Scientist: The target is a bacterial GGDEF domain-containing protein: MDAETGLGNYRQLNEILRREIARSLRYGNGNALAVFDVRVAGFRPTGERPDPPSPAQFVADVLLREAREADVVCRLDLTHFVVLLLEAGLDGSEQFIHRVRTAISHAPYSRNTNGSGIYARTWAGCVGWRPGLATPAVYLDAAMEALERTRAGYFTRESLFEEPVPSPNA

The starting minibinder is: GKTTDDMIRIAIDMLRDKVTKAKVKVDNGTIYYVRIKDGIIRFYSDKELKNLVSQIPAEDIYFIND

The two are predicted to dock like this:
Amino acid sequence: MDAETGLGNYRQLNEILRREIARSLRYGNGNALAVFDVRVAGFRPTGERPDPPSPAQFVADVLLREAREADVVCRLDLTHFVVLLLEAGLDGSEQFIHRVRTAISHAPYSRNTNGSGIYARTWAGCVGWRPGLATPAVYLDAAMEALERTRAGYFTRESLFEEPVPSPNA
Amino acid sequence: GKTTDDMIRIAIDMLRDKVTKAKVKVDNGTIYYVRIKDGIIRFYSDKELKNLVSQIPAEDIYFIND
Repeated sequence: MDAETGLGNYRQLNEILRREIARSLRYGNGNALAVFDVRVAGFRPTGERPDPPSPAQFVADVLLREAREADVVCRLDLTHFVVLLLEAGLDGSEQFIHRVRTAISHAPYSRNTNGSGIYARTWAGCVGWRPGLATPAVYLDAAMEALERTRAGYFTRESLFEEPVPSPNA
Repeated sequence: GKTTDDMIRIAIDMLRDKVTKAKVKVDNGTIYYVRIKDGIIRFYSDKELKNLVSQIPAEDIYFIND
């Protein structure tokens, strides 16, 4: 159990995944594994060293609110959270990720003494279970690979932003 | 110009994603046309980039890598 958040730790995730993989191999039950990389950013005028509070409890609260009771929420390390989505298809997993990322990024989780917001930012990757993902380590590695591909392709899509007309100034 | 939470969030997202031009509509319906050039993030109210609302030096945005 993670002391800061009360979420499951890596050891607990590993035990749960072992059981769910065995169940999926035997019965064909669907599930998906989502991994979130959470980082801190903020605004601080030049010359001041930032020392923001941890976003971990804020992120844990969002994950627990958005996940279903049967889903499993864990924290693996300083920046990574994992959710095992039981009975989730592609669409349900994408909707979950969208809700979580929106909730985390929309408002600051804390503020500096000068009133400026401190934000948690996320990347997320997700993989649906398949028979080749036969161990917890392989399943988690696949989810982490999906996270890295999402980081590479997370740049704002044109469908979310329209490019402005180029400035006439130099 | 004042630096608002929306502007800070937009600046963070653009720097993270290495986006130098964007049109962003925030929750109250305000639209910003945003350009990053020469280490400065500039927020304009028009698509012609003539009416500067505010700006943020990129060095004033911090990221925690751990």

All structures and binding outcomes here are computed predictions, not measurements.

Is the binder's L49M variant predicted to bind better, worse, or the same as the starting design?

Colleague: About the same, so the starting design remains the parent. The pose shifts, but neither leucine nor methionine at this loop position makes steady contact with the target.

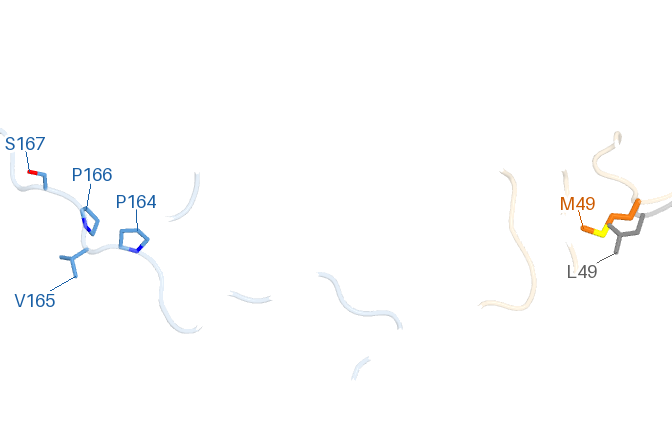
L49M near target P164 to S167, with the old side chain gray, the new one orange and target residues blue. Throughout, dashed lines are the polar contacts of just the one model drawn; the discussion ignores those that don't recur across predictions.

Scientist: Does Y62M retain less predicted affinity than the parent?

Colleague: Yes, far less. Binder Y62, on strand 5, lies against target A41, G42, F43, R44 and P50, and its backbone hydrogen-bonds to that of G42. With methionine, the binder cannot be placed reliably, suggesting that the broad ring supports this pairing.

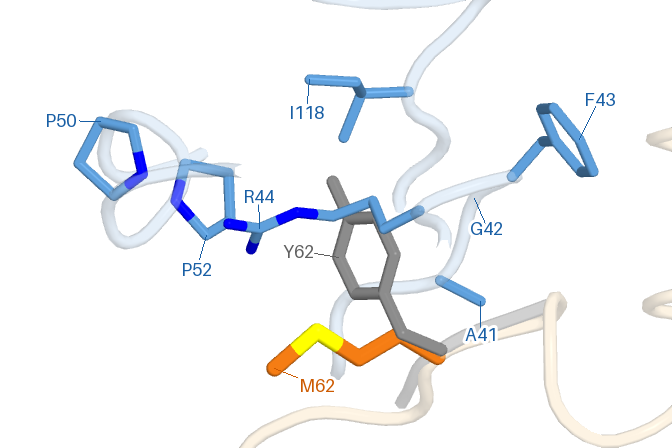
Y62M with target A41 to R44, P50, P52 and I118.

Scientist: Do I12Q and I61L together weaken modelled binding?

Colleague: Yes, severely, and no dependable pose emerges. In the parent, I12 on helix 1 meets target A41, Y119 and R121, while I61 on strand 5 touches target F43. A polar glutamine may suit that largely hydrophobic patch poorly, but either mutation could be responsible.

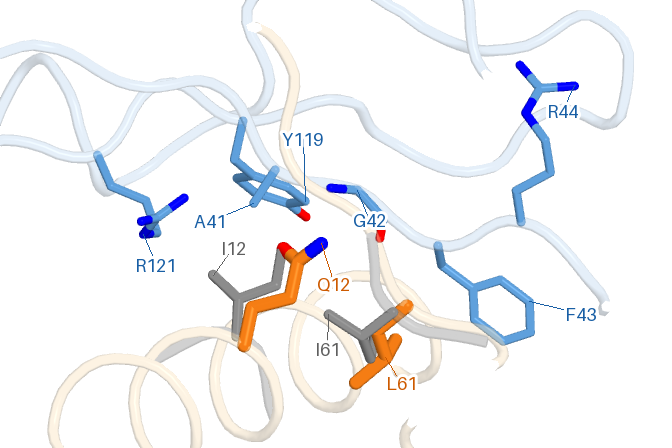
I12Q and I61L laid onto the parent's pose, with target A41 to R44, Y119 and R121.

Scientist: Give me a call on Y33W: keep, cut, or indifferent?

Colleague: Indifferent; predicted binding is flat, so the parent stays. Neither ring on strand 2 steadily touches the target. The pose shifts and binder R9 reaches target H106, without evident benefit.

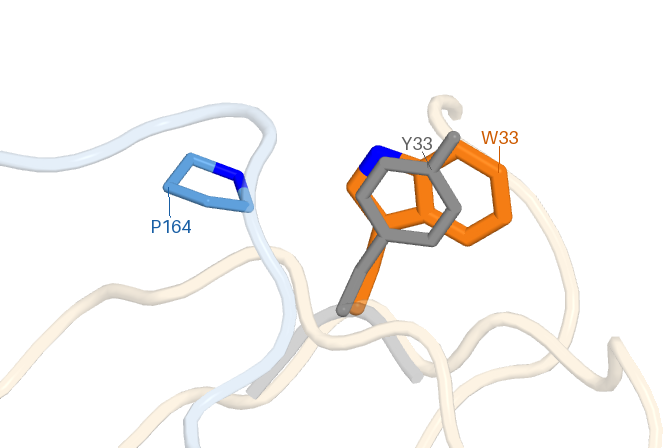
Y33W with target P164.

Scientist: Does D60E weaken the computed interaction?

Colleague: No, it is essentially unaffected, and D60 stays. Either acid in this binder loop rests against target F43 and P45 and hydrogen-bonds to R44. That bond joins the backbones, which may explain why a longer side chain is tolerated.

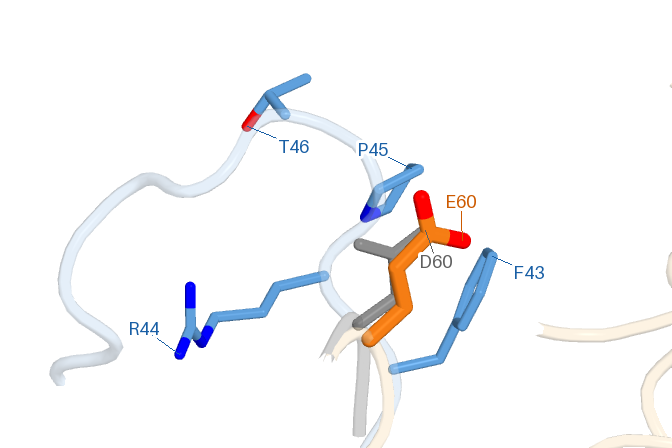
D60E with target F43 to T46.

Scientist: With T3I and K23R, is the binder expected to become less sticky?

Colleague: No, it is predicted to be stickier, and this becomes the parent. Loop residue 3 still contacts target F43, now with a more hydrophobic side chain. On strand 1, K23 only grazes target E162 and P164, whereas R23 lies against target F161. Binder Y33 also reaches F161 in the shifted pose. Either mutation could supply the gain.

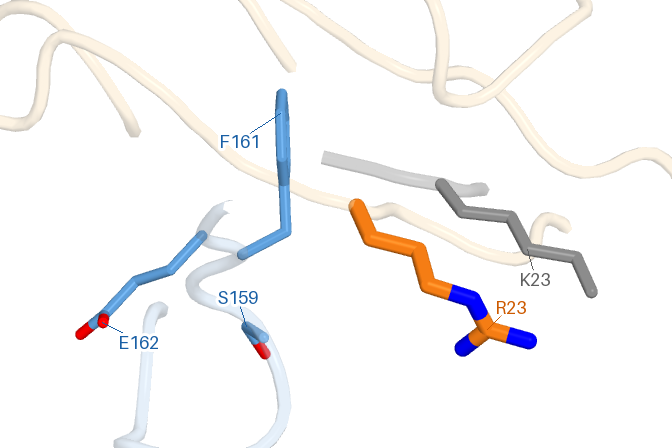
K23R with target S159, F161 and E162.

Scientist: Is K21E with N65Q better, worse, or the same as this parent?

Colleague: Worse, by prediction. Binder K21 on strand 1 rests on target F161, and loop residue N65 makes a backbone hydrogen bond to target R39. Both replacements merely brush those partners, and binder Y33 loses F161 as the pose moves. Any of these losses might contribute.

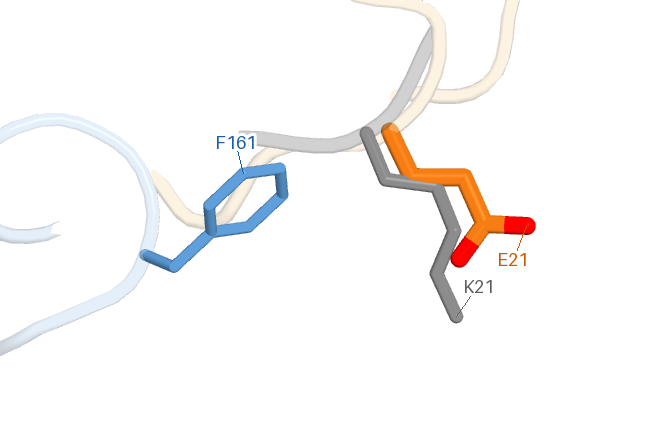
K21E with target F161.

Scientist: Does the design with D5E and I12V retain less affinity?

Colleague: Yes, it is predicted to retain less, and its placement is uncertain. On the parent's helix 1, D5 forms a salt bridge with target R111 and hydrogen bonds with Y119, while I12 contacts target A41, Y119 and R121. Both mutations conserve chemistry, so side-chain length probably matters at one position or both.

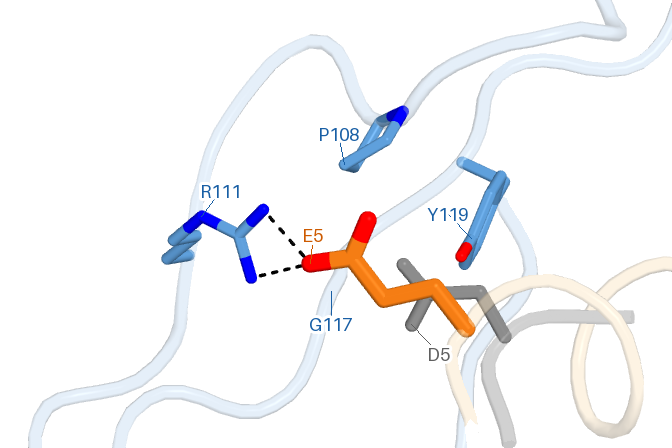
D5E with target P108, R111, G117 and Y119.

Scientist: Do D27Q and Y62L weaken predicted binding?

Colleague: Yes, greatly, leaving no trustworthy pose. The parent's loop residue D27 hydrogen-bonds to target H106, and its Y62 covers target A41 to R44 and P50. Leucine, like methionine earlier, may be a poor substitute for the ring, though D27Q could also contribute.

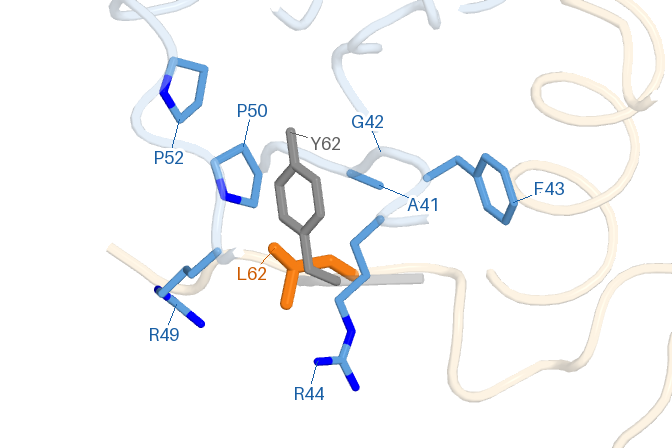
Y62L with target A41 to R44, R49, P50 and P52.

Scientist: What about D60E on the current parent: keep, cut, or indifferent?

Colleague: Indifferent; computed binding is flat again, so it is not carried forward. Binder E60 preserves the contact with target F43 and the backbone bond to R44, while trading contact with P45 for a hydrogen bond to T46.

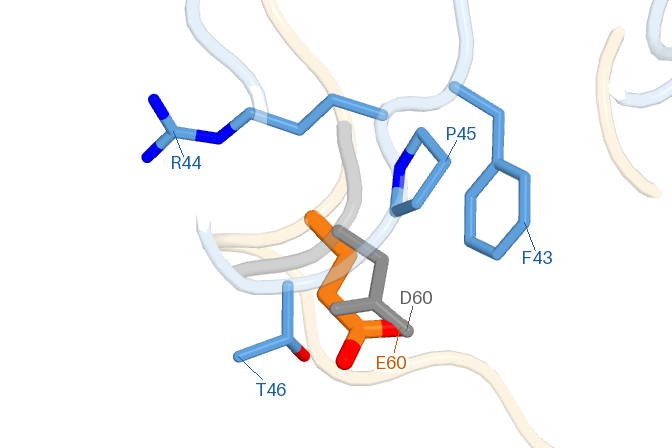
D60E beside target F43, R44, P45 and T46.

Scientist: Does D66L weaken the interaction?

Colleague: No, the predicted interaction tightens greatly, making this the new parent. The binder's terminal D66 forms a salt bridge with target R39; leucine instead nestles against target V38, V40 and L78. Covering that hydrophobic patch plausibly outweighs the lost charge pair. The pose also shifts: binder R9 gains a hydrogen bond to the backbone of target H106, and binder D5 loses its bridge to target R111.

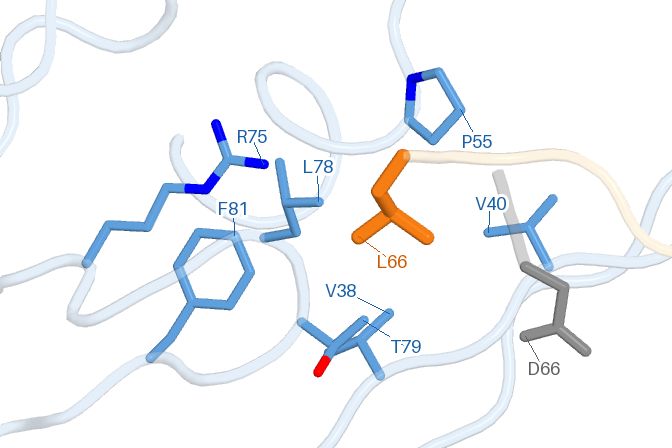
D66L, with the old binder laid onto the new pose, among target residues including V38, V40, L78 and F81.

Scientist: With I56M and F63L, does the binder become less sticky?

Colleague: Yes, far less sticky in the prediction. Residue 56 on strand 4 only skims target F43 either way. On strand 5, F63 sits against target A41, whereas leucine hardly reaches V40 or A41. Salt bridges from binder D13 to target R39 and binder R16 to target D37 also disappear. The ring may brace the interface, but its effect is not isolated.

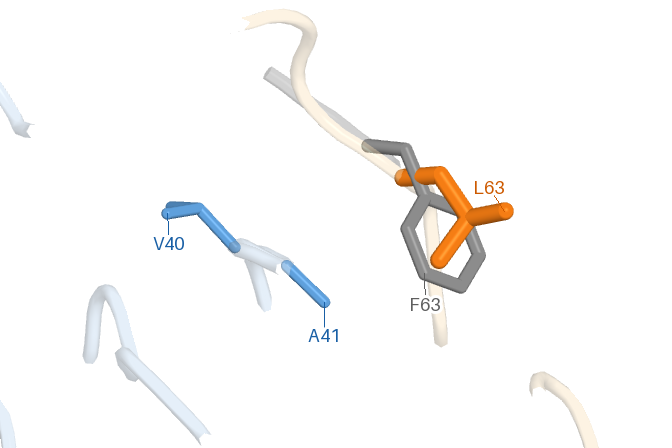
F63L with target V40 and A41.

Scientist: Is M14T with K25E better, worse, or the same?

Colleague: Far worse, as modelled. Binder M14 on helix 1 contacts target F155, which the shorter, polar threonine no longer holds. Residue 25 on strand 1 has no stable target contact before or after. The pose shifts, and binder D5 loses target Y119. Lost hydrophobic packing is a plausible cause, although the charge reversal might act indirectly.

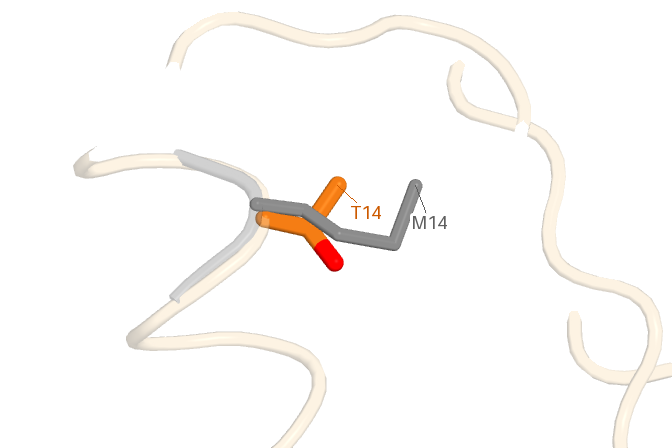
M14T, with the old binder laid onto the new pose and no target residue near enough to draw.

Scientist: Does the design with I8V and R16Y retain less affinity?

Colleague: No, it holds more predicted affinity and becomes the parent. Both sit on helix 1. V8 keeps isoleucine's contacts with target F43 and Y119. Binder R16 bridges to target D37 but lies near the like-charged R39; tyrosine hydrogen-bonds to D37 and rests against both, possibly relieving repulsion. Binder D5 and D17 also gain salt bridges to target R111 and R151, respectively. Neither mutation can be credited alone.

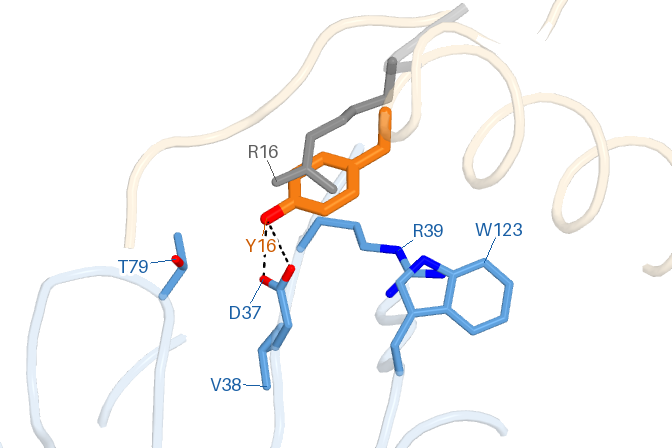
R16Y with target D37, V38, R39, T79 and W123.

Scientist: Does I12W weaken computed binding?

Colleague: Yes, sharply. Binder I12 fits against target A41 and Y119, and tryptophan adds R39, V40, A120 and R121. However, binder Y16 loses target D37, and binder D13 loses its packing against target W123. The bulky ring seems to gain contacts at the expense of its helix neighbours.

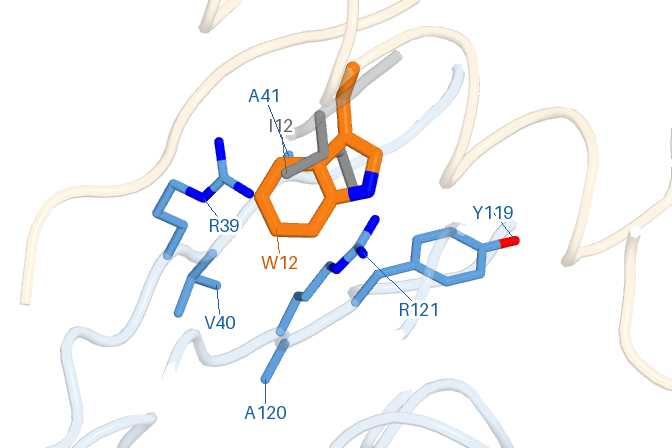
I12W with target R39 to A41 and Y119 to R121.

Scientist: Your call on D13F with D17E: keep, cut, or indifferent?

Colleague: Cut; predicted binding is much worse. On helix 1, D13 forms salt bridges with target R39 and R121. Phenylalanine touches target R121, W123, Y154 and F155 but cannot pair charges. Binder D17 bridges to target R151 and hydrogen-bonds to W123, while glutamate finds no lasting contact. This basic patch appears to favor precisely placed acids, though the two effects cannot be separated.

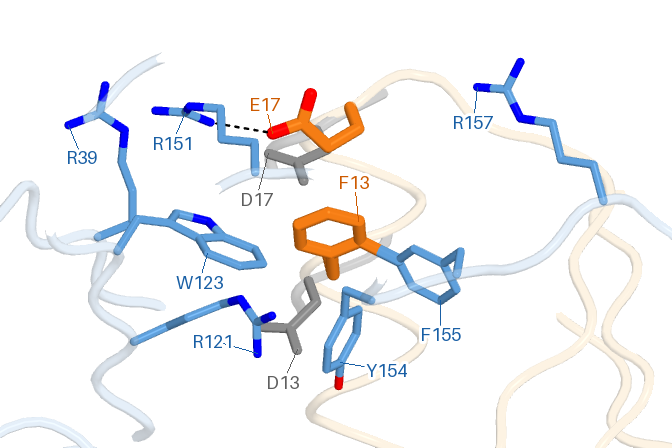
D13F and D17E with target residues including R39, R121, W123, R151 and F155.

Scientist: Do A22V and V34Y weaken the modelled interaction?

Colleague: Yes, by a lot. Binder A22 on strand 1 touches target F155, and valine loses that contact. Residue 34 on strand 2 has no steady target partner in either form. The larger side chains might disturb the binder's fold, but the contacts alone do not explain so large a drop.

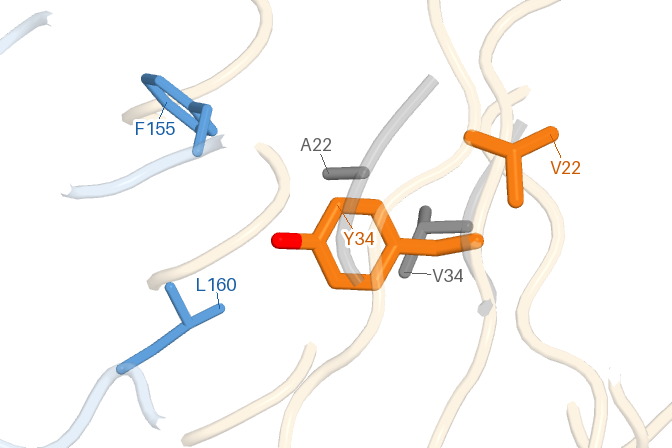
A22V and V34Y, with the old binder laid onto the new pose, near target F155 and L160.

Scientist: With R42F and I61N, is the binder less sticky?

Colleague: Yes, it is predicted to be less sticky, so the parent stands. Binder residue 42 on strand 3 makes no consistent target contact either way, and residue 61 on strand 5 only grazes target G42 and F43 before and after. Binder L66 trades target F81 for L78, but these small changes leave the cause unclear.

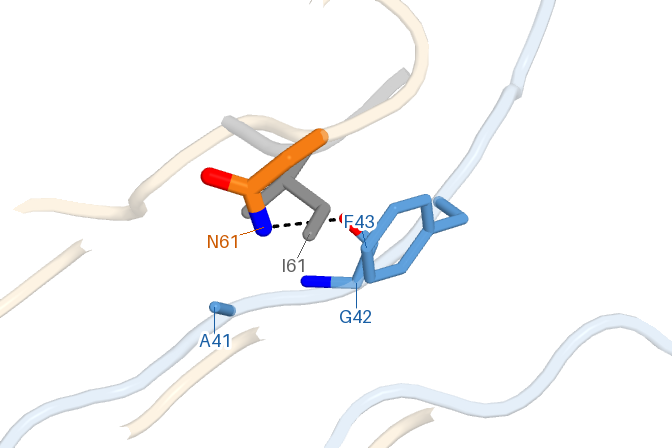
I61N with target A41, G42 and F43.

Scientist: Which design is best overall?

Colleague: The one carrying T3I, I8V, R16Y, K23R and D66L, which has a confidently modelled interface and is predicted to bind far better than the start: GKITDDMVRIAIDMLYDKVTKARVKVDNGTIYYVRIKDGIIRFYSDKELKNLVSQIPAEDIYFINL

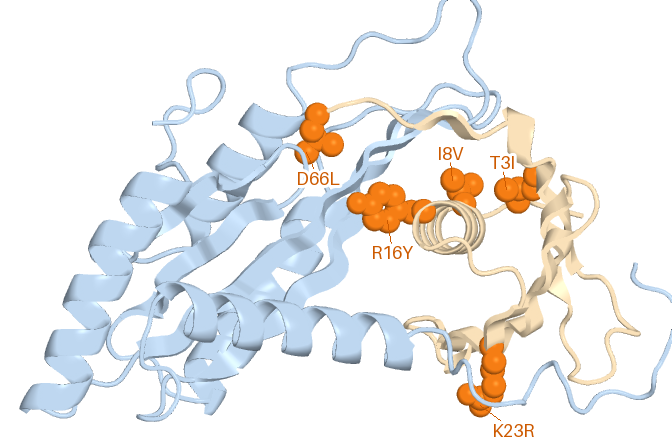
The whole final complex, with the target pale blue, the binder pale orange and side chains that differ from the start as orange spheres.

Scientist: What does this target want from a binder?

Colleague: The predictions favor backbone pairing of binder D60, Y62 and I64 with target R44, G42 and V40, respectively. Position 60 accepts either acid, 62 prefers tyrosine, and 63 probably benefits from its ring. The clearest single gain is leucine at 66, covering the hydrophobic patch around target V38 and V40.

Along helix 1, they favor moderately sized hydrophobic residues at 8 and 12 against target Y119, and aspartates at 5, 13 and 17 facing target arginines. Tyrosine at 16 appears to suit the opposite charges of target D37 and R39. Binder I3 covers target F43, while binder M14 and A22 meet target F155, whose backbone pairs with that of binder R23.

The predictions discourage removing the ring at 62 or crowding 12 with tryptophan. Paired mutations also caution against changing the aspartates or the residues around target F155. Extra contacts are of little use if they displace well-matched ones.